Researcher: The target is a nuclear transport factor 2 family protein from Sphingomonadaceae: MTDEQQISRLRDLYAETFDSRDSAAFAQLFADNGELVVPGGKAFAGHEKLARLVASMPENGSRHIPIDVEVVVEGTAARCRGPYRMEIGETVQTGIYDDTFVRTADGWRIARREIIPEG

The starting nanobody, numbered sequentially along its chain, is: QVQLVESGGGSVQAGGSLRLSCAASGSTISTNVMAWFRQAPGKGREGVAVIYANLPGYDAVKGRFTISQDNAKNTLYLQMNSLKPEDTAMYYCAAYASDDDFVMSLSEEEYAYWGQGTQVTVSS

Co-folded model of the target and the binder:
Amino acid sequence: MTDEQQISRLRDLYAETFDSRDSAAFAQLFADNGELVVPGGKAFAGHEKLARLVASMPENGSRHIPIDVEVVVEGTAARCRGPYRMEIGETVQTGIYDDTFVRTADGWRIARREIIPEG
Amino acid sequence: QVQLVESGGGSVQAGGSLRLSCAASGSTISTNVMAWFRQAPGKGREGVAVIYANLPGYDAVKGRFTISQDNAKNTLYLQMNSLKPEDTAMYYCAAYASDDDFVMSLSEEEYAYWGQGTQVTVSS
Repeated sequence: MTDEQQISRLRDLYAETFDSRDSAAFAQLFADNGELVVPGGKAFAGHEKLARLVASMPENGSRHIPIDVEVVVEGTAARCRGPYRMEIGETVQTGIYDDTFVRTADGWRIARREIIPEG
Repeated sequence: QVQLVESGGGSVQAGGSLRLSCAASGSTISTNVMAWFRQAPGKGREGVAVIYANLPGYDAVKGRFTISQDNAKNTLYLQMNSLKPEDTAMYYCAAYASDDDFVMSLSEEEYAYWGQGTQVTVSS
């Protein structure tokens, strides 16, 4: 798998594990000090907080819709910035993921995802 | 210093719809657990719907109401569809005391900030 393919898979697994509330698998997608910045700007850093965030979200039928984005790889770091789309019942939420990634001994991991909602 | 101001209440016939708004100031609703509560005459206040980080949580009225937020306007909404006479109540917007707690609840004791309420009256 190329670096870009591994990173694309991380993005797909983020959506899958969030939507299924698989909090342990979700957290493992992040680097040890990785962080998720949710709408409104609060940051959740580290595996324990990331797992707790997902575990605390009730099932609301959310479904992330796949959208291809360009990944830029520079050595052991990578970034991408692109749209997201999530359906919750009859409502649709859209915005931008602003992502960075880091290559670890165990492969690529999410270093930071910032969720920038379309208002 | 946190202020919540509801609007959009009124009278409607059964089967109708209303949209409630809650304008917030002194606090950012996008970083806090937010909810709608209601209180009918002579009854206790009950949780209706809860939201955190644009993700709706529990819904006490079985999918007839939809909670949402517009972070740019710092405003919480409740879309109320298929209204019934038993939905007649004073509706309140509420917020948790601290943005450190993100575990959603419909227990009123978790909420420190409350609006004055907006009346919804549904006639048969």

Modeller: All the structures and binding outcomes here are computed estimates, and none has been measured.

Researcher: Does the nanobody substitution L55P leave binding intact?

Modeller: No, it is predicted to impair binding severely, so the starting design remains the baseline. L55 sits in the CDR2 loop and rests against the target's F18, M57 and M86, a hydrophobic patch well suited to leucine. With proline there, no reliable pose emerges. Proline reaches less far and constrains the backbone, so it may both vacate the patch and distort the loop.

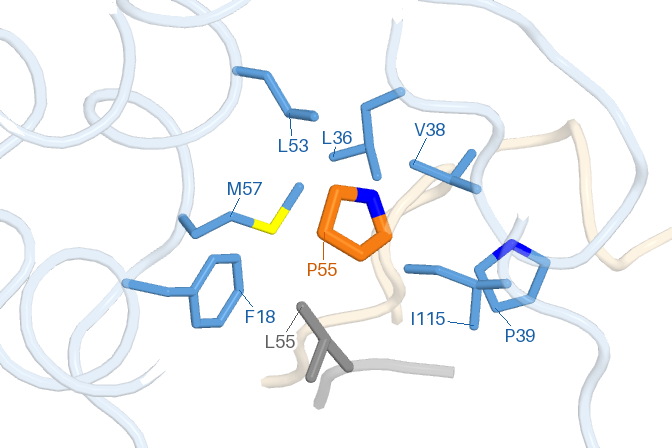
L55P laid onto the earlier design's pose near target F18, V38, L53 and M57, with the old side chain gray, the new one orange and target residues blue. These views use one predicted model apiece and draw its polar contacts as dashes; the discussion ignores those that don't recur across predictions.

Researcher: How does P56I, next along CDR2, compare with the baseline?

Modeller: It probably matches the baseline and is not adopted. P56 makes a backbone hydrogen bond to the target's N60 and lies against I88. Isoleucine keeps the bond, which needs no particular side chain, but loses the I88 contact. The pose also shifts: the binder gains contacts such as V50 with target P58, and gives up others, including D99's backbone bond to target K42. The gains and losses seem to cancel.

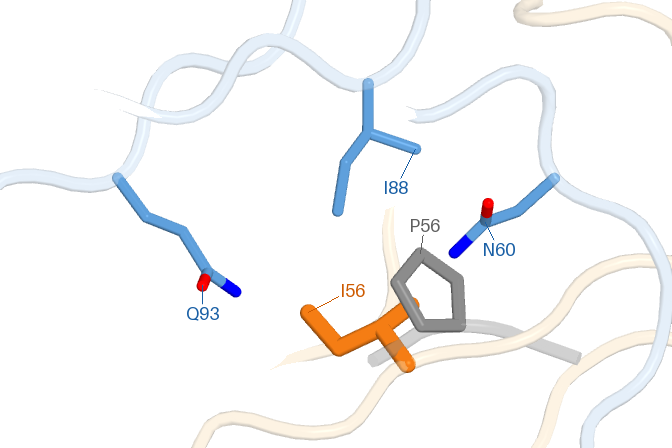
P56I beside target N60, I88 and Q93.

Researcher: What happens to binding when the nanobody carries V103L?

Modeller: Binding probably deteriorates, and the baseline stays. V103, in CDR3, touches the target's S56 on a helix. Leucine is similarly hydrophobic but longer, and the variant has no dependable pose. It may be awkward to fit in this version of the loop, though the contacts don't establish a cause.

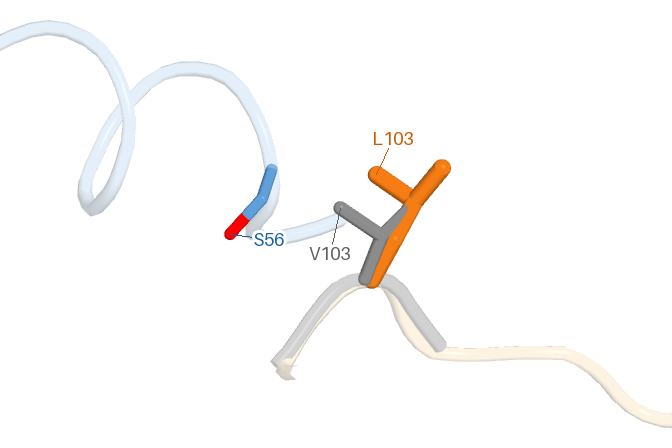
V103L next to target S56.

Researcher: Is it correct to say that F102I outperforms the baseline?

Modeller: Yes, it is predicted to bind better and becomes the new baseline. In CDR3, F102 lies against the target's F44, R52, L53 and S56. Isoleucine keeps F44, adds K42 and lets go of the helix residues. Meanwhile, in CDR2, V50 reaches target P58, Y52 reaches V38 and A53 reaches P39. My inference is that a less bulky hydrophobic residue still covers F44 while letting CDR2 settle closer.

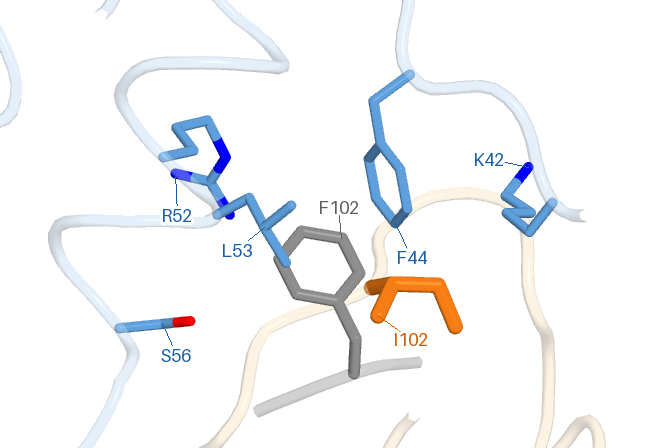
F102I among target K42, F44, R52, L53 and S56.

Researcher: Does M104V leave binding intact?

Modeller: Yes, and it improves predicted binding, so it joins the baseline. This CDR3 methionine contacts the target's M57 and P58, with a backbone hydrogen bond to S56. Valine preserves all of that and also nestles against S56, although binder A53 slips away from target P39. A less flexible side chain may cover this largely nonpolar surface at a lower cost in lost motion.

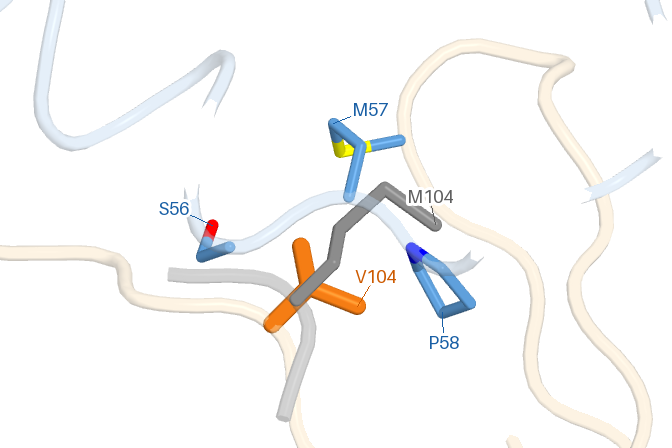
M104V alongside target S56, M57 and P58.

Researcher: How does Y52V measure up against that baseline?

Modeller: It probably falls far short and is dropped. The binder's Y52, in CDR2, lies against the target's V38, F44 and L53, bridging strand and helix residues. With valine, the complex has no trustworthy arrangement. Valine is hydrophobic, but presumably too short to span what the ring covers.

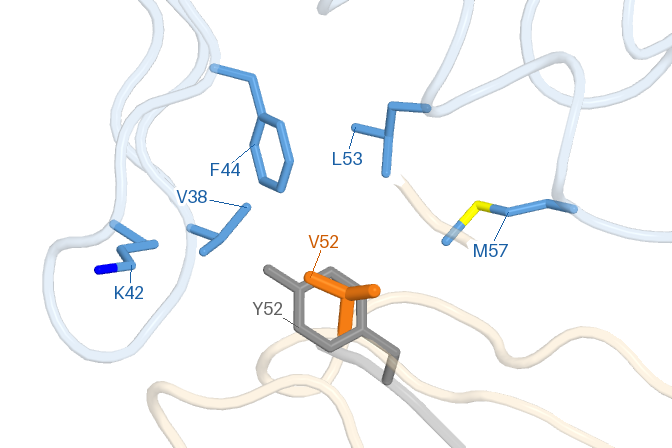
Y52V with target V38, F44, L53 and M57.

Researcher: What happens with V50G, N54D and I102V together?

Modeller: Predicted binding deteriorates sharply, with no convincing pose, and none of them is kept. In the baseline, V50 only grazes target P58, N54 lies on P39 and forms a backbone hydrogen bond with Q93, and I102 contacts K42. The substitutions trim hydrophobic side chains in both loops and put a charge beside the nonpolar P39. Any of these could hurt, and this round cannot separate them.

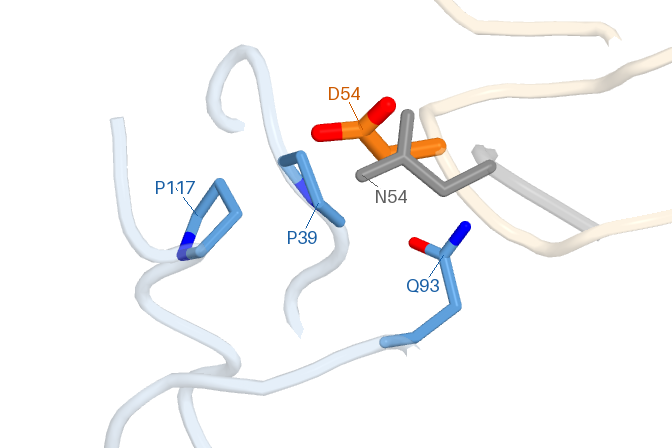
N54D, one of the substitutions in this round, near target P39, Q93 and P117.

Researcher: Would you say Y52Q outperforms the baseline?

Modeller: No, it is expected to bind far more weakly, so tyrosine stays. Glutamine reaches further than valine, yet no credible pose replaces the ring's packing on target V38, F44 and L53. A flexible, polar amide is probably a poor substitute for a broad, flat face on that greasy surface.

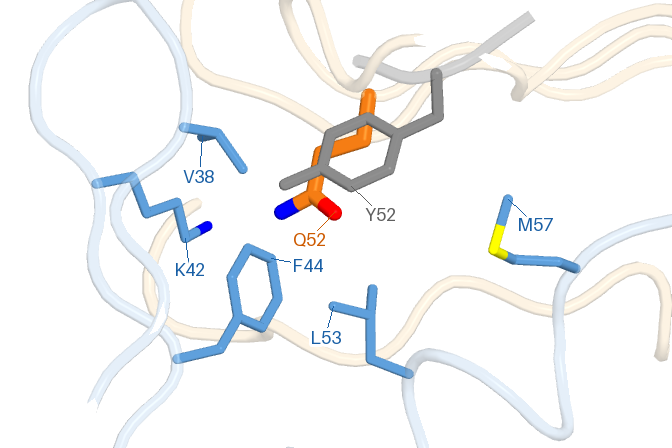
Y52Q facing target V38, F44, L53 and M57.

Researcher: Does V104Y leave binding intact?

Modeller: Yes, predicted binding is essentially untouched, and the baseline keeps valine. Tyrosine retains the packing on target S56, M57 and P58 and the backbone bond to S56, and extends to L53 without evident benefit. The position apparently has room for a ring, so small size alone is unlikely to explain valine's advantage over methionine.

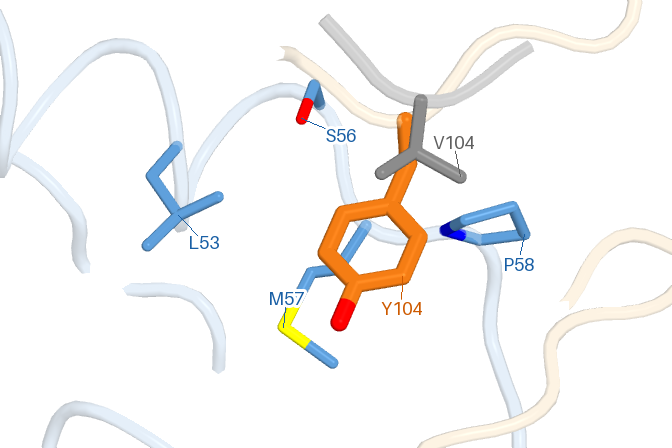
V104Y against target L53, S56, M57 and P58.

Researcher: How does Y52G compare with the baseline?

Modeller: It probably underperforms by a wide margin and is set aside. Glycine removes the whole side chain that covers the target's V38, F44 and L53, and no reliable pose remains. It would be expected to leave a gap there and to loosen CDR2 as well.

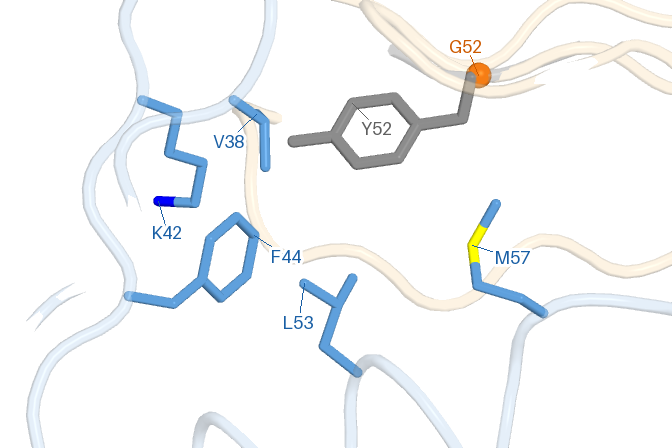
Y52G laid onto the earlier design's pose, near target V38, F44, L53 and M57.

Researcher: What happens to binding with Y52D?

Modeller: It probably deteriorates greatly, so the baseline is unchanged. The ring's contacts with target V38, F44 and L53 give way to an unresolved pose. Aspartate is short and charged, and burying it against these residues would strip away its water with little in return. The target's K42 is nearby, but apparently offers no rescue.

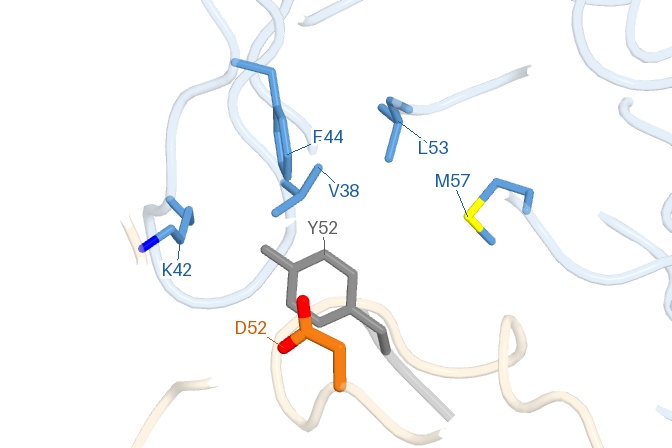
Y52D near target V38, K42, F44 and L53.

Researcher: Is it fair to say that Y52T with G57R outperforms the baseline?

Modeller: No, the pair is predicted to do far worse, lacks a dependable pose and is not retained. Threonine takes away the ring from target V38, F44 and L53, while arginine adds bulk and charge where the binder's G57, in CDR2, just brushes target P58. The earlier rounds suggest that losing tyrosine is enough, so this says little about arginine.

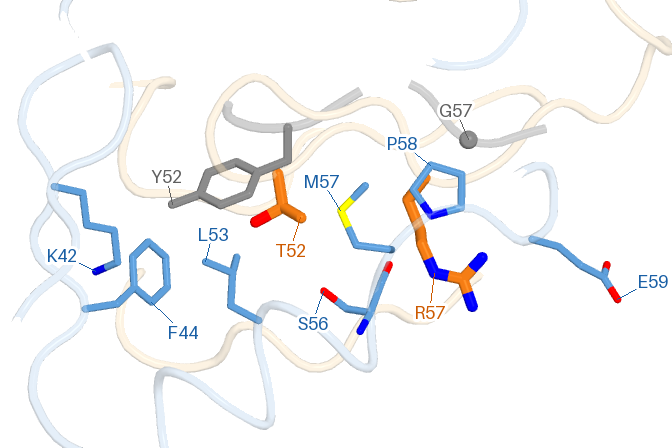
G57R and Y52T with target F44, L53, M57, P58 and E59.

Researcher: Do G57L and D101N together leave binding intact?

Modeller: No, they heavily impair predicted binding, and both are discarded. In the baseline, D101 in CDR3 forms a salt bridge with the target's R52, and G57 skims P58. The variant has no well-defined pose. Asparagine keeps aspartate's shape but removes its charge, while leucine could crowd P58 or restrict the CDR2 backbone. Either or both may be responsible.

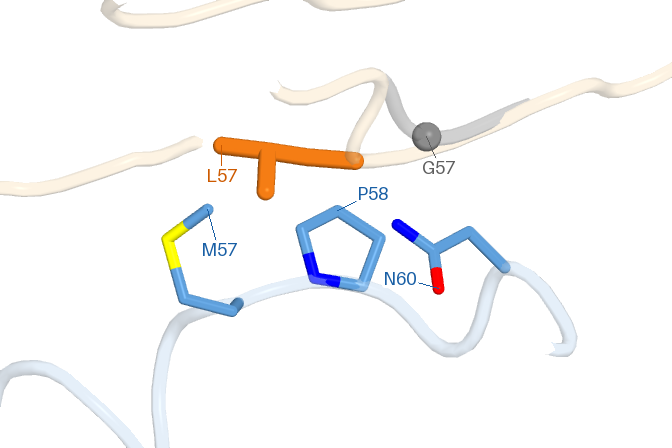
G57L laid onto the earlier design's pose, beside target M57, P58 and N60.

Researcher: Where does N54S stand relative to the baseline?

Modeller: Probably far below it, so asparagine stays. N54 rests on the target's P39 and has a backbone hydrogen bond with Q93, whereas serine yields no convincing pose. A backbone bond could in principle survive the swap, so I infer that asparagine's particular side chain matters, for packing or for shaping the loop. That also fits the round containing N54D, though other substitutions cloud that result.

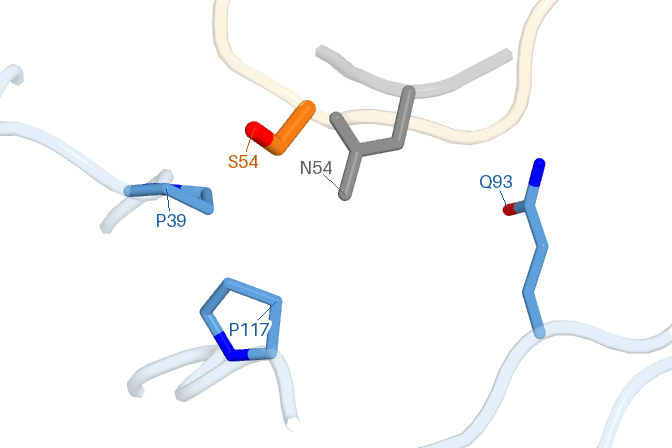
N54S close to target P39, Q93 and P117.

Researcher: What happens when the nanobody carries A53K and P56I?

Modeller: Binding probably improves, and both enter the baseline. A53 touches target V38, and lysine extends that to P39, plausibly through the nonpolar stem of its side chain. I56 keeps the backbone bond to target N60 but loses proline's contact with I88.

The pose shifts, bringing binder Y52 to target K42, N54 to I115 and L55 to V38. In exchange, L55 leaves target M57 and M86, and binder T31 leaves G40. P56I alone looked neutral on an earlier baseline, which hints at a role for lysine, but A53K never appears by itself, so the gain belongs to the pair.

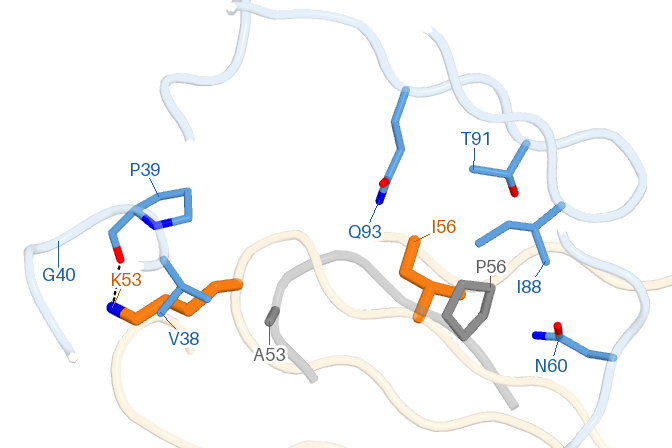
A53K and P56I with target V38, P39, N60 and I88.

Researcher: Is it correct that S98A outperforms this baseline?

Modeller: No, it is predicted to underperform and is left out. Neither serine nor alanine at this CDR3 position has a lasting contact with the target. Elsewhere, binder D100 gains a backbone hydrogen bond to target K49, and Y52 loses touch with K42. These changes don't clearly explain the decline. A polar side chain may help hold the loop's shape.

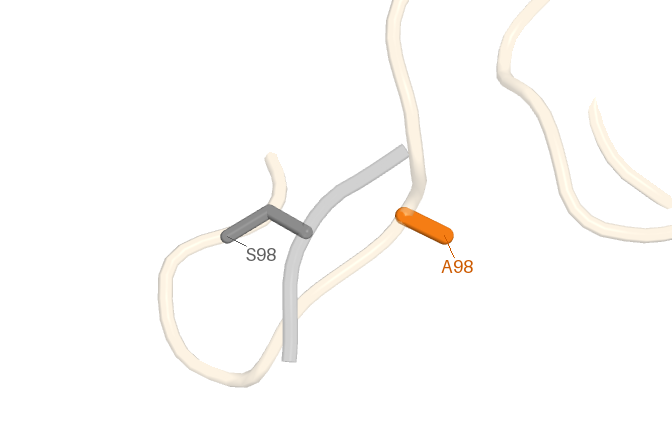
S98A, with no target residue close enough to be drawn.

Researcher: Do S98D, V103L and S107K together leave binding intact?

Modeller: Yes, they improve predicted binding and are all carried forward. Within CDR3, D98 makes a glancing contact with target K42 that serine lacked, and their opposite charges may help. L103 lies against target R52 and S56, as valine does in the baseline. Position 107 has no persistent target contact before or after. Binder L55 also regains target M57.

D100's new backbone bond to K49 and Y52's loss of K42 both occur with S98A too, so they are unlikely to explain the gain alone. No single substitution can take the credit. V103L was unfavorable by itself in the starting design, which suggests that its effect depends on its surroundings or is outweighed here.

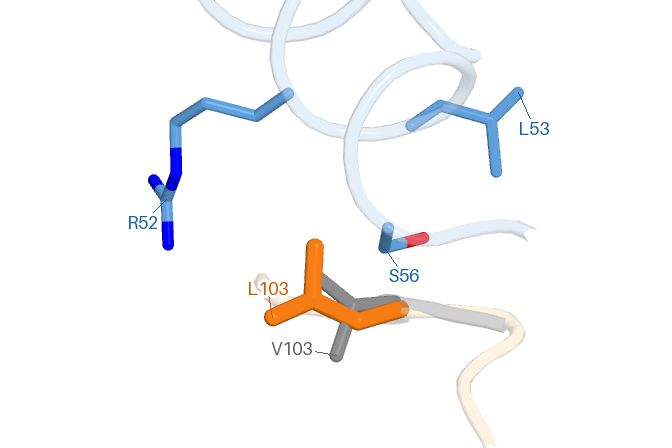
V103L, one of the substitutions in this round, beside target R52, L53 and S56.

Researcher: How does D101A compare with the baseline?

Modeller: It probably binds far less well, so aspartate stays. Alanine cannot form D101's salt bridge with the target's R52, and no reliable pose is found. Because this substitution comes alone, it is better evidence than the round containing D101N that the charge pair helps anchor CDR3.

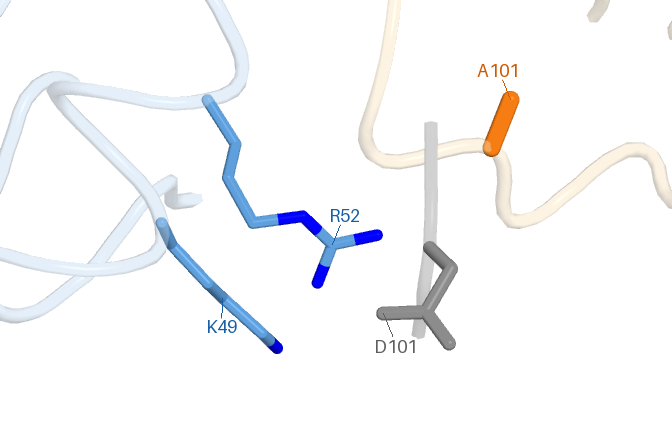
D101A laid onto the earlier design's pose, near target K49 and R52.

Researcher: Which design comes out best overall?

Modeller: The one carrying A53K, P56I, S98D, F102I, V103L, M104V and S107K. It is predicted to bind far better than the starting nanobody, and its modelled interface is confident.

Its sequence is: QVQLVESGGGSVQAGGSLRLSCAASGSTISTNVMAWFRQAPGKGREGVAVIYKNLIGYDAVKGRFTISQDNAKNTLYLQMNSLKPEDTAMYYCAAYADDDDILVSLKEEEYAYWGQGTQVTVSS

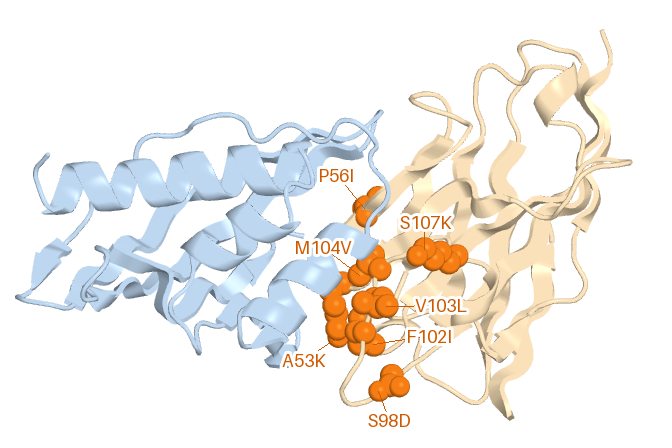
The whole final complex, with the target pale blue, the binder pale orange and the side chains that differ from the start as orange spheres.

Researcher: What does this target want from a binder?

Modeller: The predictions favor a CDR2 that fills the target's hydrophobic surface. That means tyrosine at binder position 52 against target F44, leucine at 55 against F18, V38, L53 and M57, and asparagine at 54 beside P39, I115 and Q93. K53 and I56 are favored as a pair, and in the final design they rest on V38 and P39, and on I88, respectively.

In CDR3, the predictions favor an acidic residue at 101 opposite target R52, and isoleucine over phenylalanine at 102 against F44. Valine or tyrosine suits 104, by the target's S56 and M57. Backbone hydrogen bonds to target K42, K49 and S56 accompany this packing. D98, L103 and K107 are supported only as a group.

They argue against small or nonaromatic polar replacements for Y52, proline at 55, serine at 54, and removing the charge at 101. Alanine at 98 is also disfavored, so even a position without a steady target contact deserves care.